# Lab notebook: a nanobody against Recombinase from *Xaviernesmea rhizosphaerae*

Target, Recombinase: MNRPVLFSPEAITDLSDFLDYLVPLAGEAIARRTVDRLINHCRESSLFPERGQAYDDIRPGLRIVGYRRRASIAFVVMTDRIMILRIFIGGRQIRLDGL

Starting nanobody: QVQLQESGGGLVQPGGSLRLSCAASGDILRIKFMGWYRQSPGKQRELVATILSQGYTFHVYSVKGRFTISRENAKNAWYLQMNSLKPEDTGVYYCHAALSSGTSSWGQGTQVTVSS

Backbone model:
């Protein structure tokens, strides 16, 4: 079952902040490519919604999956869709409150 | 406060085009980035496209190659050019501003209907 993948406004803000962080460090071309790959990973990870750690006790359907030790993606698996809630960059502490 | 006003919606046949506009007013210097969302009947509001402060554009897969987000800084205006429209694109389209405070501002929405 292929569910559409939606991005919350908060997840887009996380991506914007990541891009703003990367540009001065790696240049615009590398930063854009890195963000592109992360977005594609979000889309591909939804094909296997059983991956990642389940946090149903916090929110039904909530899962968190890692990406290349560089990011953690919090998403909710729903009957007809997958919602990307947040993208936590790097070694930053994952915040489960408010998910 | 940031206020957003959408325009350009309407009824169009499959294969047609529309150009949505979003005018921002008020405390516009607090806008970090802008995007377009849509809501189909019975579904949750979903991202369509966003343009970030660095000029990076992101379009969801279902509209990639058909829709283009752009901005005109001189007019504090953002656009969504919608080509090759399909019945599945029918919905209410909302302009969205992400603010420096971490909060959002939303327009009232403009209806797009794609039907023969």
């Amino acid at each position: 079952m292929n569910r559409p993948v939606l991005f919350s406004p908060e997840a887009i803000t996380d991506l914007s902040d990541f891009l703003d962080y990367l540009v001065p460090l790696a240049g615009e071309a590398i930063a854009r490519r890195t963000v592109d790959r992360l977005i594609n990973h979000c889309r591909e990870s939804s094909l296997f919604p059983e991956r990642g750690q389940a946090y149903d006790d916090i929110r039904p359907g909530l899962r968190i999956v890692g990406y290349r030790r560089r990011a953690s993606i919090a998403f909710v698996v729903m009957t007809d869709r997958i919602m990307i809630l947040r993208i936590f960059i790097g070694g930053r502490q994952i915040r489960l409150d408010g998910l | 406060q940031v206020q957003l006003q959408e325009s350009g919606g309407g009824l169009v046949q499959p294969g047609g085009s529309l150009r949505l506009s979003c005018a921002a007013s008020g405390d516009i210097l607090r806008i970090k980035f802008m995007g377009w969302y849509r809501q189909s009947p019975g579904k949750q509001r979903e991202l369509v496209a966003t343009i970030l402060s660095q000029g990076y554009t992101f379009h969801v897969y279902s509209v990639k190659g058909r829709f283009t987000i752009s901005r005109e800084n001189a007019k504090n205006a953002w656009y969504l050019q919608m080509n090759s429209l399909k019945p599945e694109d029918t919905g209410v389209y909302y302009c969205h501003a992400a603010l420096s405070s971490g909060t959002s501002s939303w327009g009232q929405g403009t209806q797009v209907t794609v039907s023969s």

Structures and binding effects alike are computed by a model, not measured at the bench; residues are numbered sequentially along each chain.

## Round 1: F33Y/G55Y/A98V

All told, the F33Y/G55Y/A98V variant is predicted to bind the target more weakly than the starting design, which stays the best design so far. In CDR1, F33 packs on the target's I12, T13 and S16. Y33 keeps that packing and adds hydrogen bonds to T13 and to the backbone of P9 and T13. In CDR2, Y55 newly packs on V23 and E28, while V98 in CDR3 still only grazes T13. Neighbors pay, though: T50 leaves I12, S53 loses its hydrogen bond to D20, and Q54 leaves L19. The added bulk may disturb contacts that were already working.

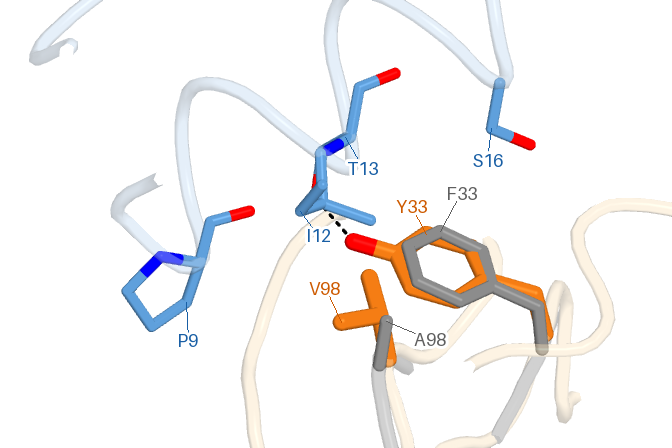
Close-up of F33Y and A98V, old side chains gray and new ones orange, with target residues P9, I12, T13 and S16 in blue. Throughout, dashed lines are the polar contacts of just the one model drawn; a bond that most other predictions lack is treated as absent in the text.

## Round 2: F33L/G55A/Y56M

Grafting F33L/G55A/Y56M onto the best design so far is predicted to loosen its grip on the target severely, so none of it is kept. The model finds no binding pose it trusts, which leaves the new contacts unknown. What is at stake is clearer: CDR2's Y56 packs on the target's L19, R32, V35, D36 and I39 and hydrogen-bonds to D36. Methionine has no hydroxyl or aromatic ring, which may be part of the problem.

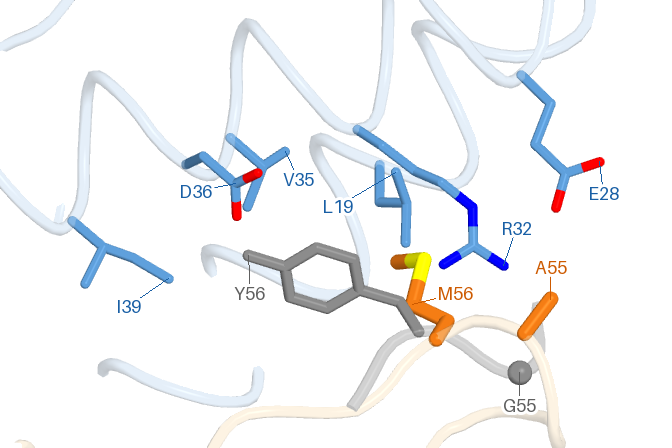
Close-up of Y56M and G55A laid onto the earlier design's pose, with target residues L19, E28, R32, V35, D36 and I39.

## Round 3: F33L/F58R

Checked F33L/F58R in silico; looks like a large binder downgrade, and the best design so far is unchanged. Again no trustworthy pose emerges. In CDR2, F58 normally packs on the target's F7, I12, I39 and R43. Arginine would bring a positive charge to a largely greasy pocket that already has the positive R43 beside it, a plausible reason for the failure. F33L came along too, so the blame can't be assigned.

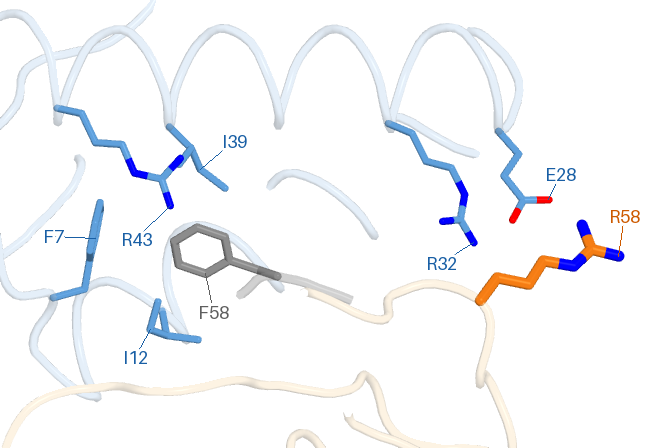
Close-up of F58R laid onto the earlier design's pose, with target residues F7, I12, E28, R32, I39 and R43.

## Round 4: F33W/Y56W

All told, the F33W/Y56W variant is predicted to bind the target more weakly, and the best design so far stands. W33 packs on the target's P9 and I12 and hydrogen-bonds to T13, but no longer packs on T13 or S16. W56 keeps only R32 and D36 as packing partners and loses the hydrogen bond to D36. Elsewhere, T50 leaves I12, Q54 loses its hydrogen bond to D20, and F58 leaves R43. Tryptophan is aromatic like tyrosine, but its larger shape probably fits less well here.

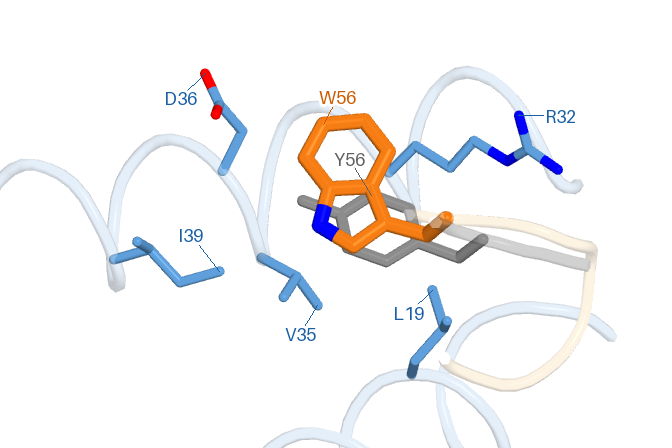
Close-up of Y56W, with target residues L19, R32, V35, D36 and I39.

## Round 5: S101R/T103S

Grafting S101R/T103S onto the best design so far is predicted to leave its grip on the target about unchanged, so neither mutation is carried forward. Both positions lie in CDR3, and neither holds a steady contact with the target before or after. With nothing gained or lost at the interface, a flat result is unsurprising.

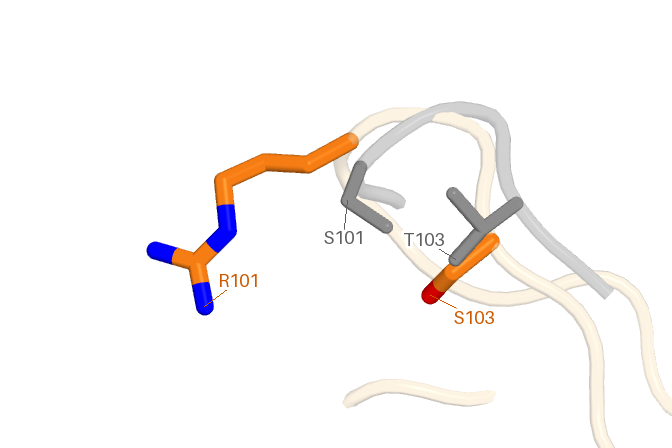
Close-up of S101R and T103S, with no target residue near enough to be drawn.

## Round 6: F33M/G55L

Checked F33M/G55L in silico; looks like a wash, and the best design so far is kept. M33 holds on to the target's I12 but gives up T13 and S16. L55 packs on L19 and E28, where G55 had only grazed R32. S53 gains packing on L19 and hydrogen bonds to S16, through both its side chain and its backbone. Against that, T50 leaves I12, and Q54 loses L19 and its hydrogen bond to D20. The gains and losses appear to cancel.

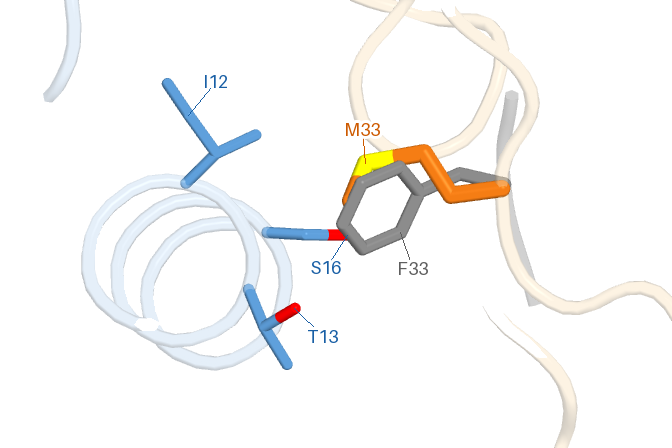
Close-up of F33M, with target residues I12, T13 and S16.

## Round 7: T50W/Y56E

All told, the T50W/Y56E variant is predicted to bind the target far more weakly, leaving the best design so far in place. No reliable pose comes back. T50 is a small CDR2 residue resting on the target's I12, and tryptophan is much larger. Glutamate at 56 would put a negative charge where Y56 meets the negative D36, so repulsion is a likely contributor.

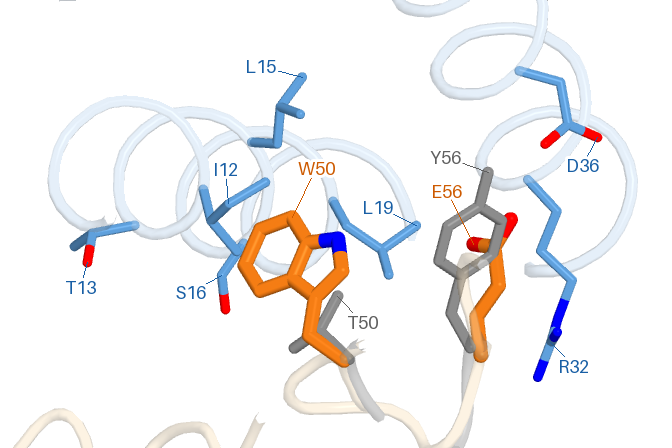
Close-up of Y56E and T50W laid onto the earlier design's pose, with target residues I12, T13, L15, S16, L19, R32 and D36.

## Round 8: F33Y/Q54M/Y56W

Grafting F33Y/Q54M/Y56W onto the best design so far is predicted to loosen its grip on the target badly, and it is set aside. Y33 makes the same added hydrogen bonds as in round 1. M54 keeps the backbone hydrogen bond to the target's R32 and packs on E28, but loses L19, V23 and the hydrogen bond to D20. W56 loses L19 and the hydrogen bond to D36, and T50 leaves I12. Methionine's nonpolar side chain probably can't stand in for glutamine beside D20.

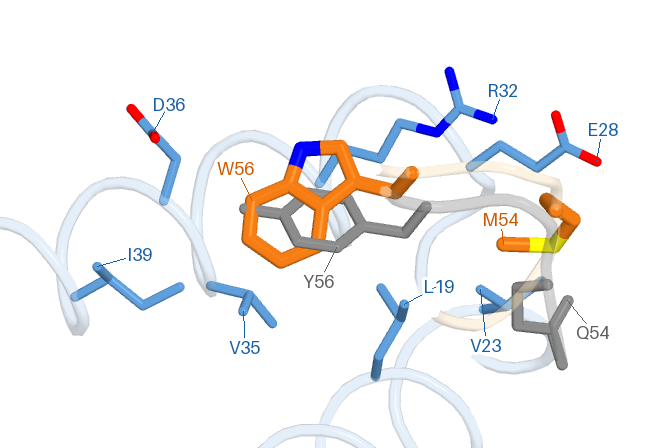
Close-up of Y56W and Q54M, with target residues L19, V23, E28, R32, V35, D36 and I39.

## Round 9: L52I/G55R/Y56W

Checked L52I/G55R/Y56W in silico; looks like a binder downgrade, so the best design so far holds. The binder settles into a different pose. There I52 packs on the target's I12, S16 and L19, R55 forms a salt bridge with D20, and W56 packs on L19, V23, E28 and R32 while hydrogen-bonding to D20. The opposite charges of R55 and D20 suit each other, but that may not repay what the original pose offered, including Y56's contacts with V35, D36 and I39.

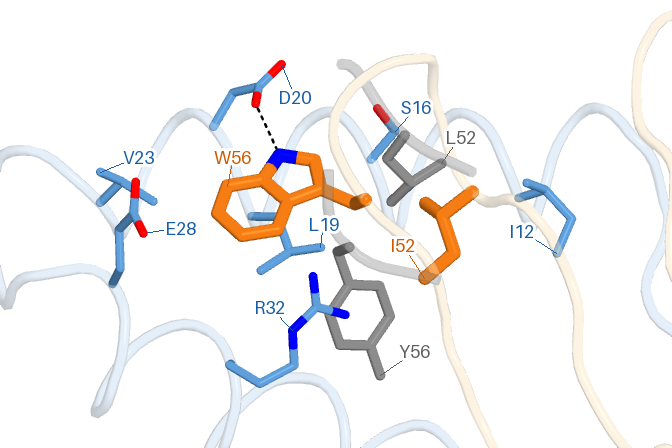
Close-up of Y56W and L52I, with target residues I12, S16, L19, D20, V23, E28 and R32.

## Round 10: F33Y/Y56K

All told, the F33Y/Y56K variant is predicted to bind the target more weakly, and the best design so far remains the starting one. The pose shifts again. Y33 now packs on the target's S8 and P9 and hydrogen-bonds to the backbone of F7. K56 forms a salt bridge with D20 but has none of Y56's broad packing. One well-matched charge pair probably doesn't make up for a lost aromatic surface.

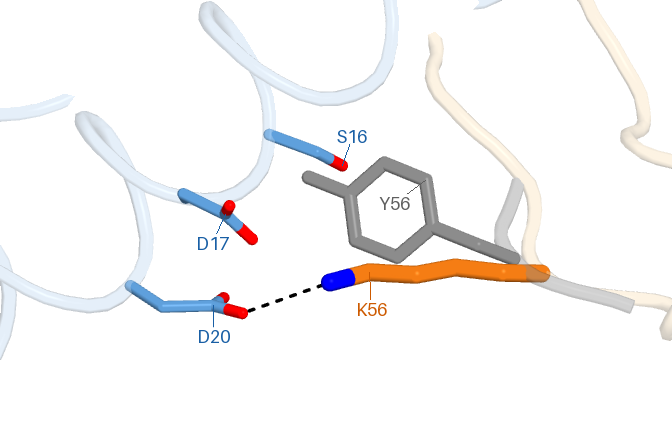
Close-up of Y56K, the old binder laid onto the new pose, with target residues S16, D17 and D20.

## Round 11: I31F/F33N/S101R

Grafting I31F/F33N/S101R onto the best design so far is predicted to improve its grip on the target greatly; all three mutations are carried forward. F31 in CDR1 has no steady contact, just like I31. N33 keeps I12 and swaps packing on T13 and S16 for a hydrogen bond to T13. R101, idle in round 5, now packs on T13 and forms salt bridges with D14 and D17, despite sitting near the like-charged R86. K32 and S53 gain backbone hydrogen bonds to S16, and L52 reaches L15. Arginine's charge suits this acidic patch, but the three mutations' shares can't be separated.

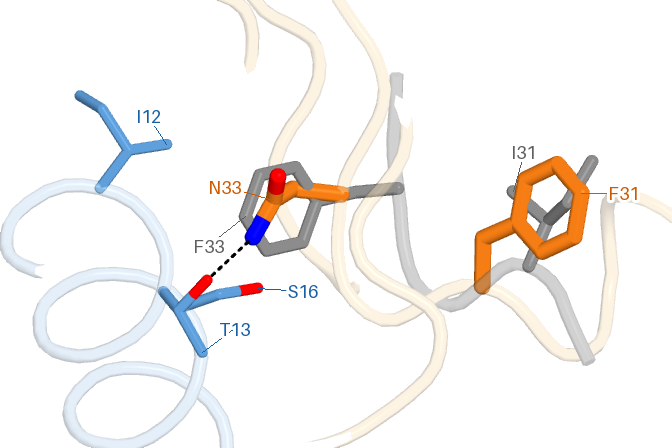
Close-up of F33N and I31F, with target residues I12, T13 and S16.

## Round 12: S53V/G55D

Checked S53V/G55D in silico; looks like a clear binder upgrade, and both mutations join the best design so far. S53 was hydrogen-bonded to the target's S16 and D20. V53 gives up the side-chain hydrogen bonds, keeps the backbone one to S16, and packs on S16, L19 and D20. D55 only grazes R32, as G55 did. Valine's greasy side chain probably suits L19, though D55 may contribute too.

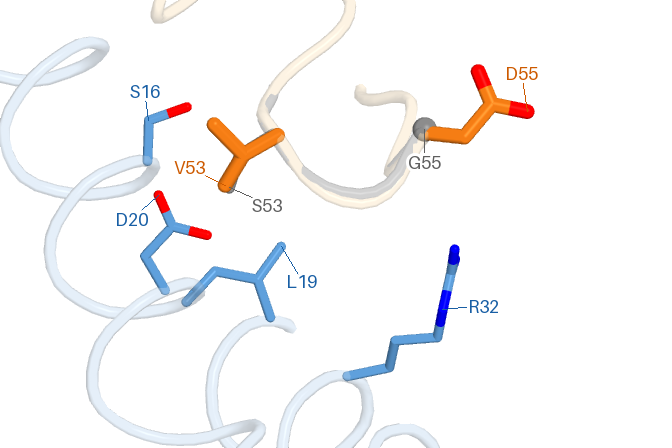
Close-up of S53V and G55D, with target residues S16, L19, D20 and R32.

## Round 13: T50Q/D55T

All told, the T50Q/D55T variant is predicted to bind the target far more weakly, so the best design so far keeps T50 and D55. The model offers no dependable pose. Glutamine is longer and more polar than threonine, perhaps a poor match for the target's I12. D55 had little contact to lose.

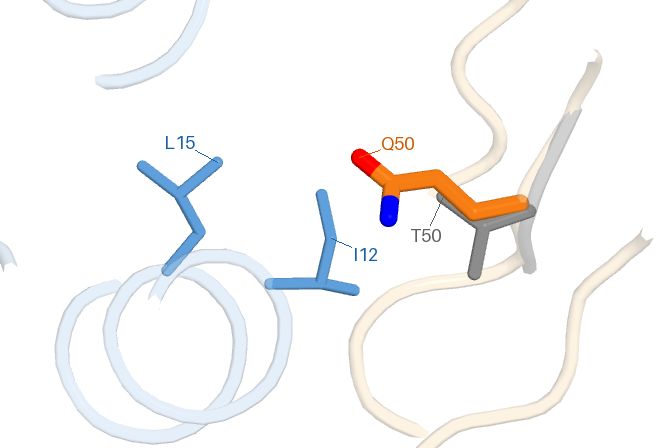
Close-up of T50Q laid onto the earlier design's pose, with target residues I12 and L15.

## Round 14: Y56N/R101H

Grafting Y56N/R101H onto the best design so far is predicted to loosen its grip on the target, and neither is kept. N56 still packs on L19 and R32 but loses V35, I39 and all contact with D36. H101 packs on E10, T13 and D14 and hydrogen-bonds to D14 and D17 in place of the salt bridges. N33 gains a hydrogen bond to S16 and T57 a backbone one to R32, while L52, V53 and Q54 each lose a contact. Histidine usually carries less positive charge than arginine, which may weaken its hold on the two aspartates.

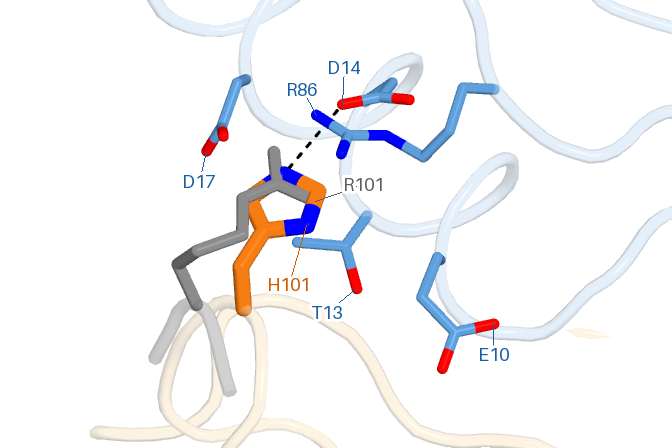
Close-up of R101H, with target residues E10, T13, D14, D17 and R86.

## Round 15: T50Y/L52F/F58P

Checked T50Y/L52F/F58P in silico; looks like a large binder downgrade, and the best design so far is unchanged. Y50 still packs on the target's I12, and F52 packs more widely than L52, on I12, L15, S16 and L19. P58, however, only grazes I39 and loses F7 and I12. K32 gains a salt bridge with D20, but N33 loses its hydrogen bond to T13 and V53 its contacts with S16. Proline is probably too small to replace the phenylalanine ring.

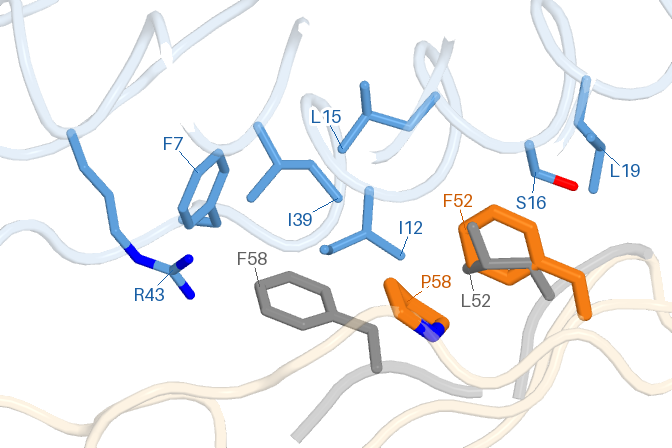
Close-up of L52F and F58P, with target residues F7, I12, L15, S16, L19, I39 and R43.

## Round 16: L52Y/F58L/R101K

All told, the L52Y/F58L/R101K variant is predicted to bind the target far more weakly, so the best design so far stays. Y52 gains packing on I12 and L19 and a hydrogen bond to I12's backbone. L58 keeps only I39, and K101 touches nothing steadily, losing both salt bridges. N33 also leaves I12, E46 leaves L6, and V53 loses its backbone hydrogen bond. Lysine has arginine's charge, so charge alone seems not to secure this contact.

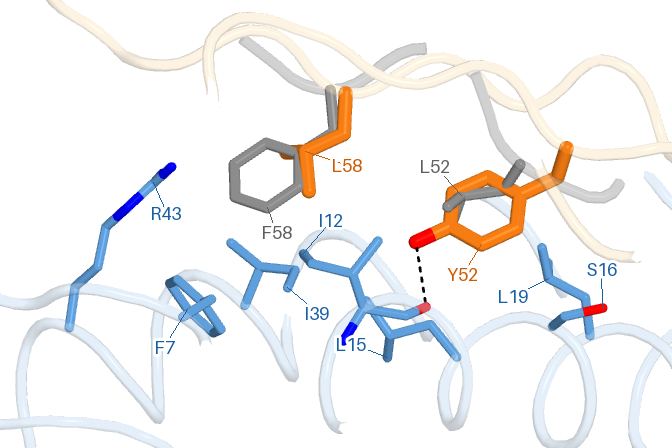
Close-up of L52Y and F58L, with target residues F7, I12, L15, S16, L19, I39 and R43.

## Round 17: N33D/V53P/Y56I

Grafting N33D/V53P/Y56I onto the best design so far is predicted to loosen its grip on the target drastically; nothing is carried forward. D33 keeps N33's contacts and adds a hydrogen bond to S16. P53 packs as V53 did but loses the backbone hydrogen bond to S16. I56 retains only L19 and R32. K32 gains a salt bridge with D20, while Q54 loses its hydrogen bond there. Isoleucine is greasy but has no polar group to offer D36, a likely part of the loss.

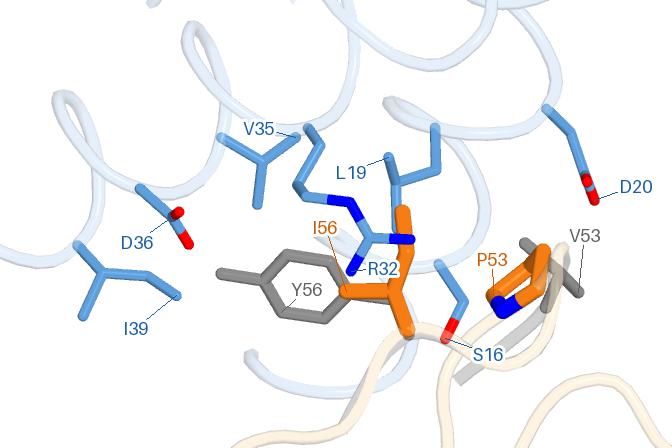
Close-up of Y56I and V53P, with target residues S16, L19, D20, R32, V35, D36 and I39.

## Round 18: N33V/L52K/Y56N

Checked N33V/L52K/Y56N in silico; looks like a binder downgrade, and the best design so far holds. The pose changes. V33 packs on the target's P9, K52 packs on I12 and hydrogen-bonds to T13, and N56 has no steady contact at all. Asparagine is much smaller than tyrosine, which may help explain the empty spot.

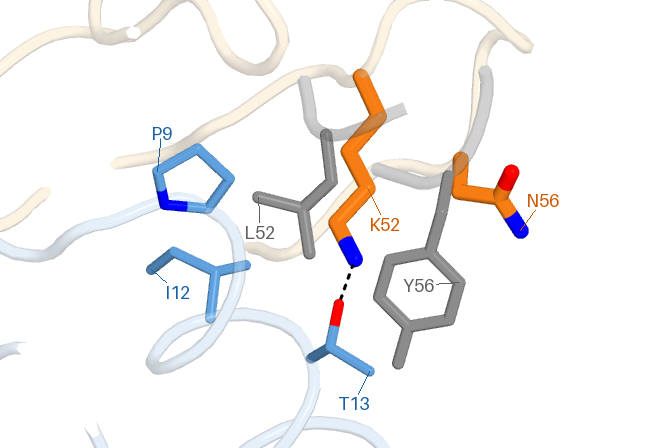
Close-up of Y56N and L52K, the old binder laid onto the new pose, with target residues P9, I12 and T13.

## Round 19: N33Y/L52F/Y56E

All told, the N33Y/L52F/Y56E variant is predicted to bind the target far more weakly than the best design so far, which is left as it was. The model settles on no credible pose. As in round 7, E56 would bring a negative charge toward D36, a plausible source of trouble, though two other mutations came with it.

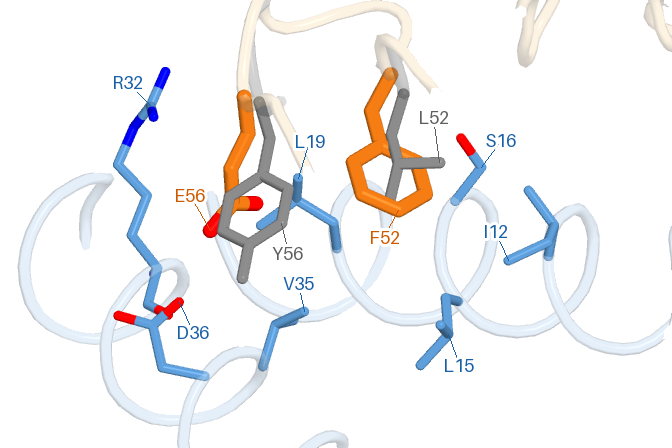
Close-up of Y56E and L52F laid onto the earlier design's pose, with target residues I12, L15, S16, L19, R32, V35 and D36.

## The overall best

The round 12 design finishes on top, predicted to bind far more strongly than the start. It carries I31F, F33N, S53V, G55D and S101R.

Final nanobody: QVQLQESGGGLVQPGGSLRLSCAASGDILRFKNMGWYRQSPGKQRELVATILVQDYTFHVYSVKGRFTISRENAKNAWYLQMNSLKPEDTGVYYCHAALSRGTSSWGQGTQVTVSS

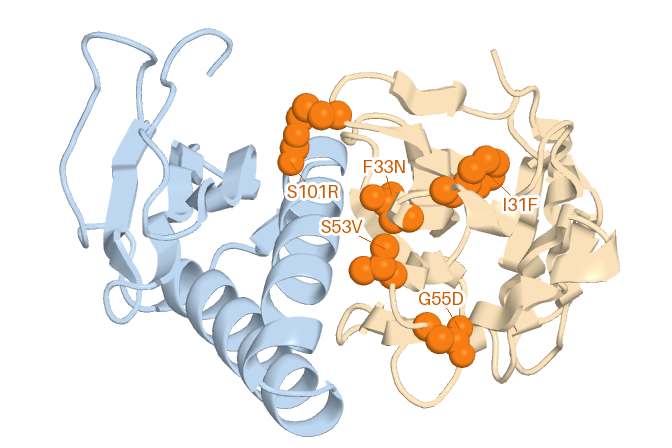
The whole final complex, target pale blue and binder pale orange, with the side chains that differ from the start as orange spheres.

## What this target wants from a binder

The predictions favor a binder with a greasy, aromatic CDR2 and positive charge facing the target's acidic D14 and D17.

Position 56 wants tyrosine, which combines broad packing with a hydrogen bond to D36. Tryptophan, methionine, glutamate, lysine, asparagine and isoleucine all appeared in losing rounds, though always with company. Position 58 wants phenylalanine against F7, I12 and I39; arginine, proline and leucine all came with large losses. Leucine at 52 and threonine at 50 also look worth keeping, since no round that replaced either one gained, even when packing grew. Q54 is best kept for its hydrogen bond to D20.

At 33, asparagine belongs to the best design, but its own share is unproven. At 101, arginine looks best placed to reach D14 and D17, yet it did nothing in round 5, so its value seems to depend on the surrounding sequence. Valine at 53 pairs packing with a backbone hydrogen bond to S16. The case for aspartate at 55 is weaker, because it barely meets the target.

The main things to avoid are negative charge near D36, positive charge near R43, and trading Y56's packing for a single new charge pair. More contacts at one position don't guarantee a better design if its neighbors lose theirs.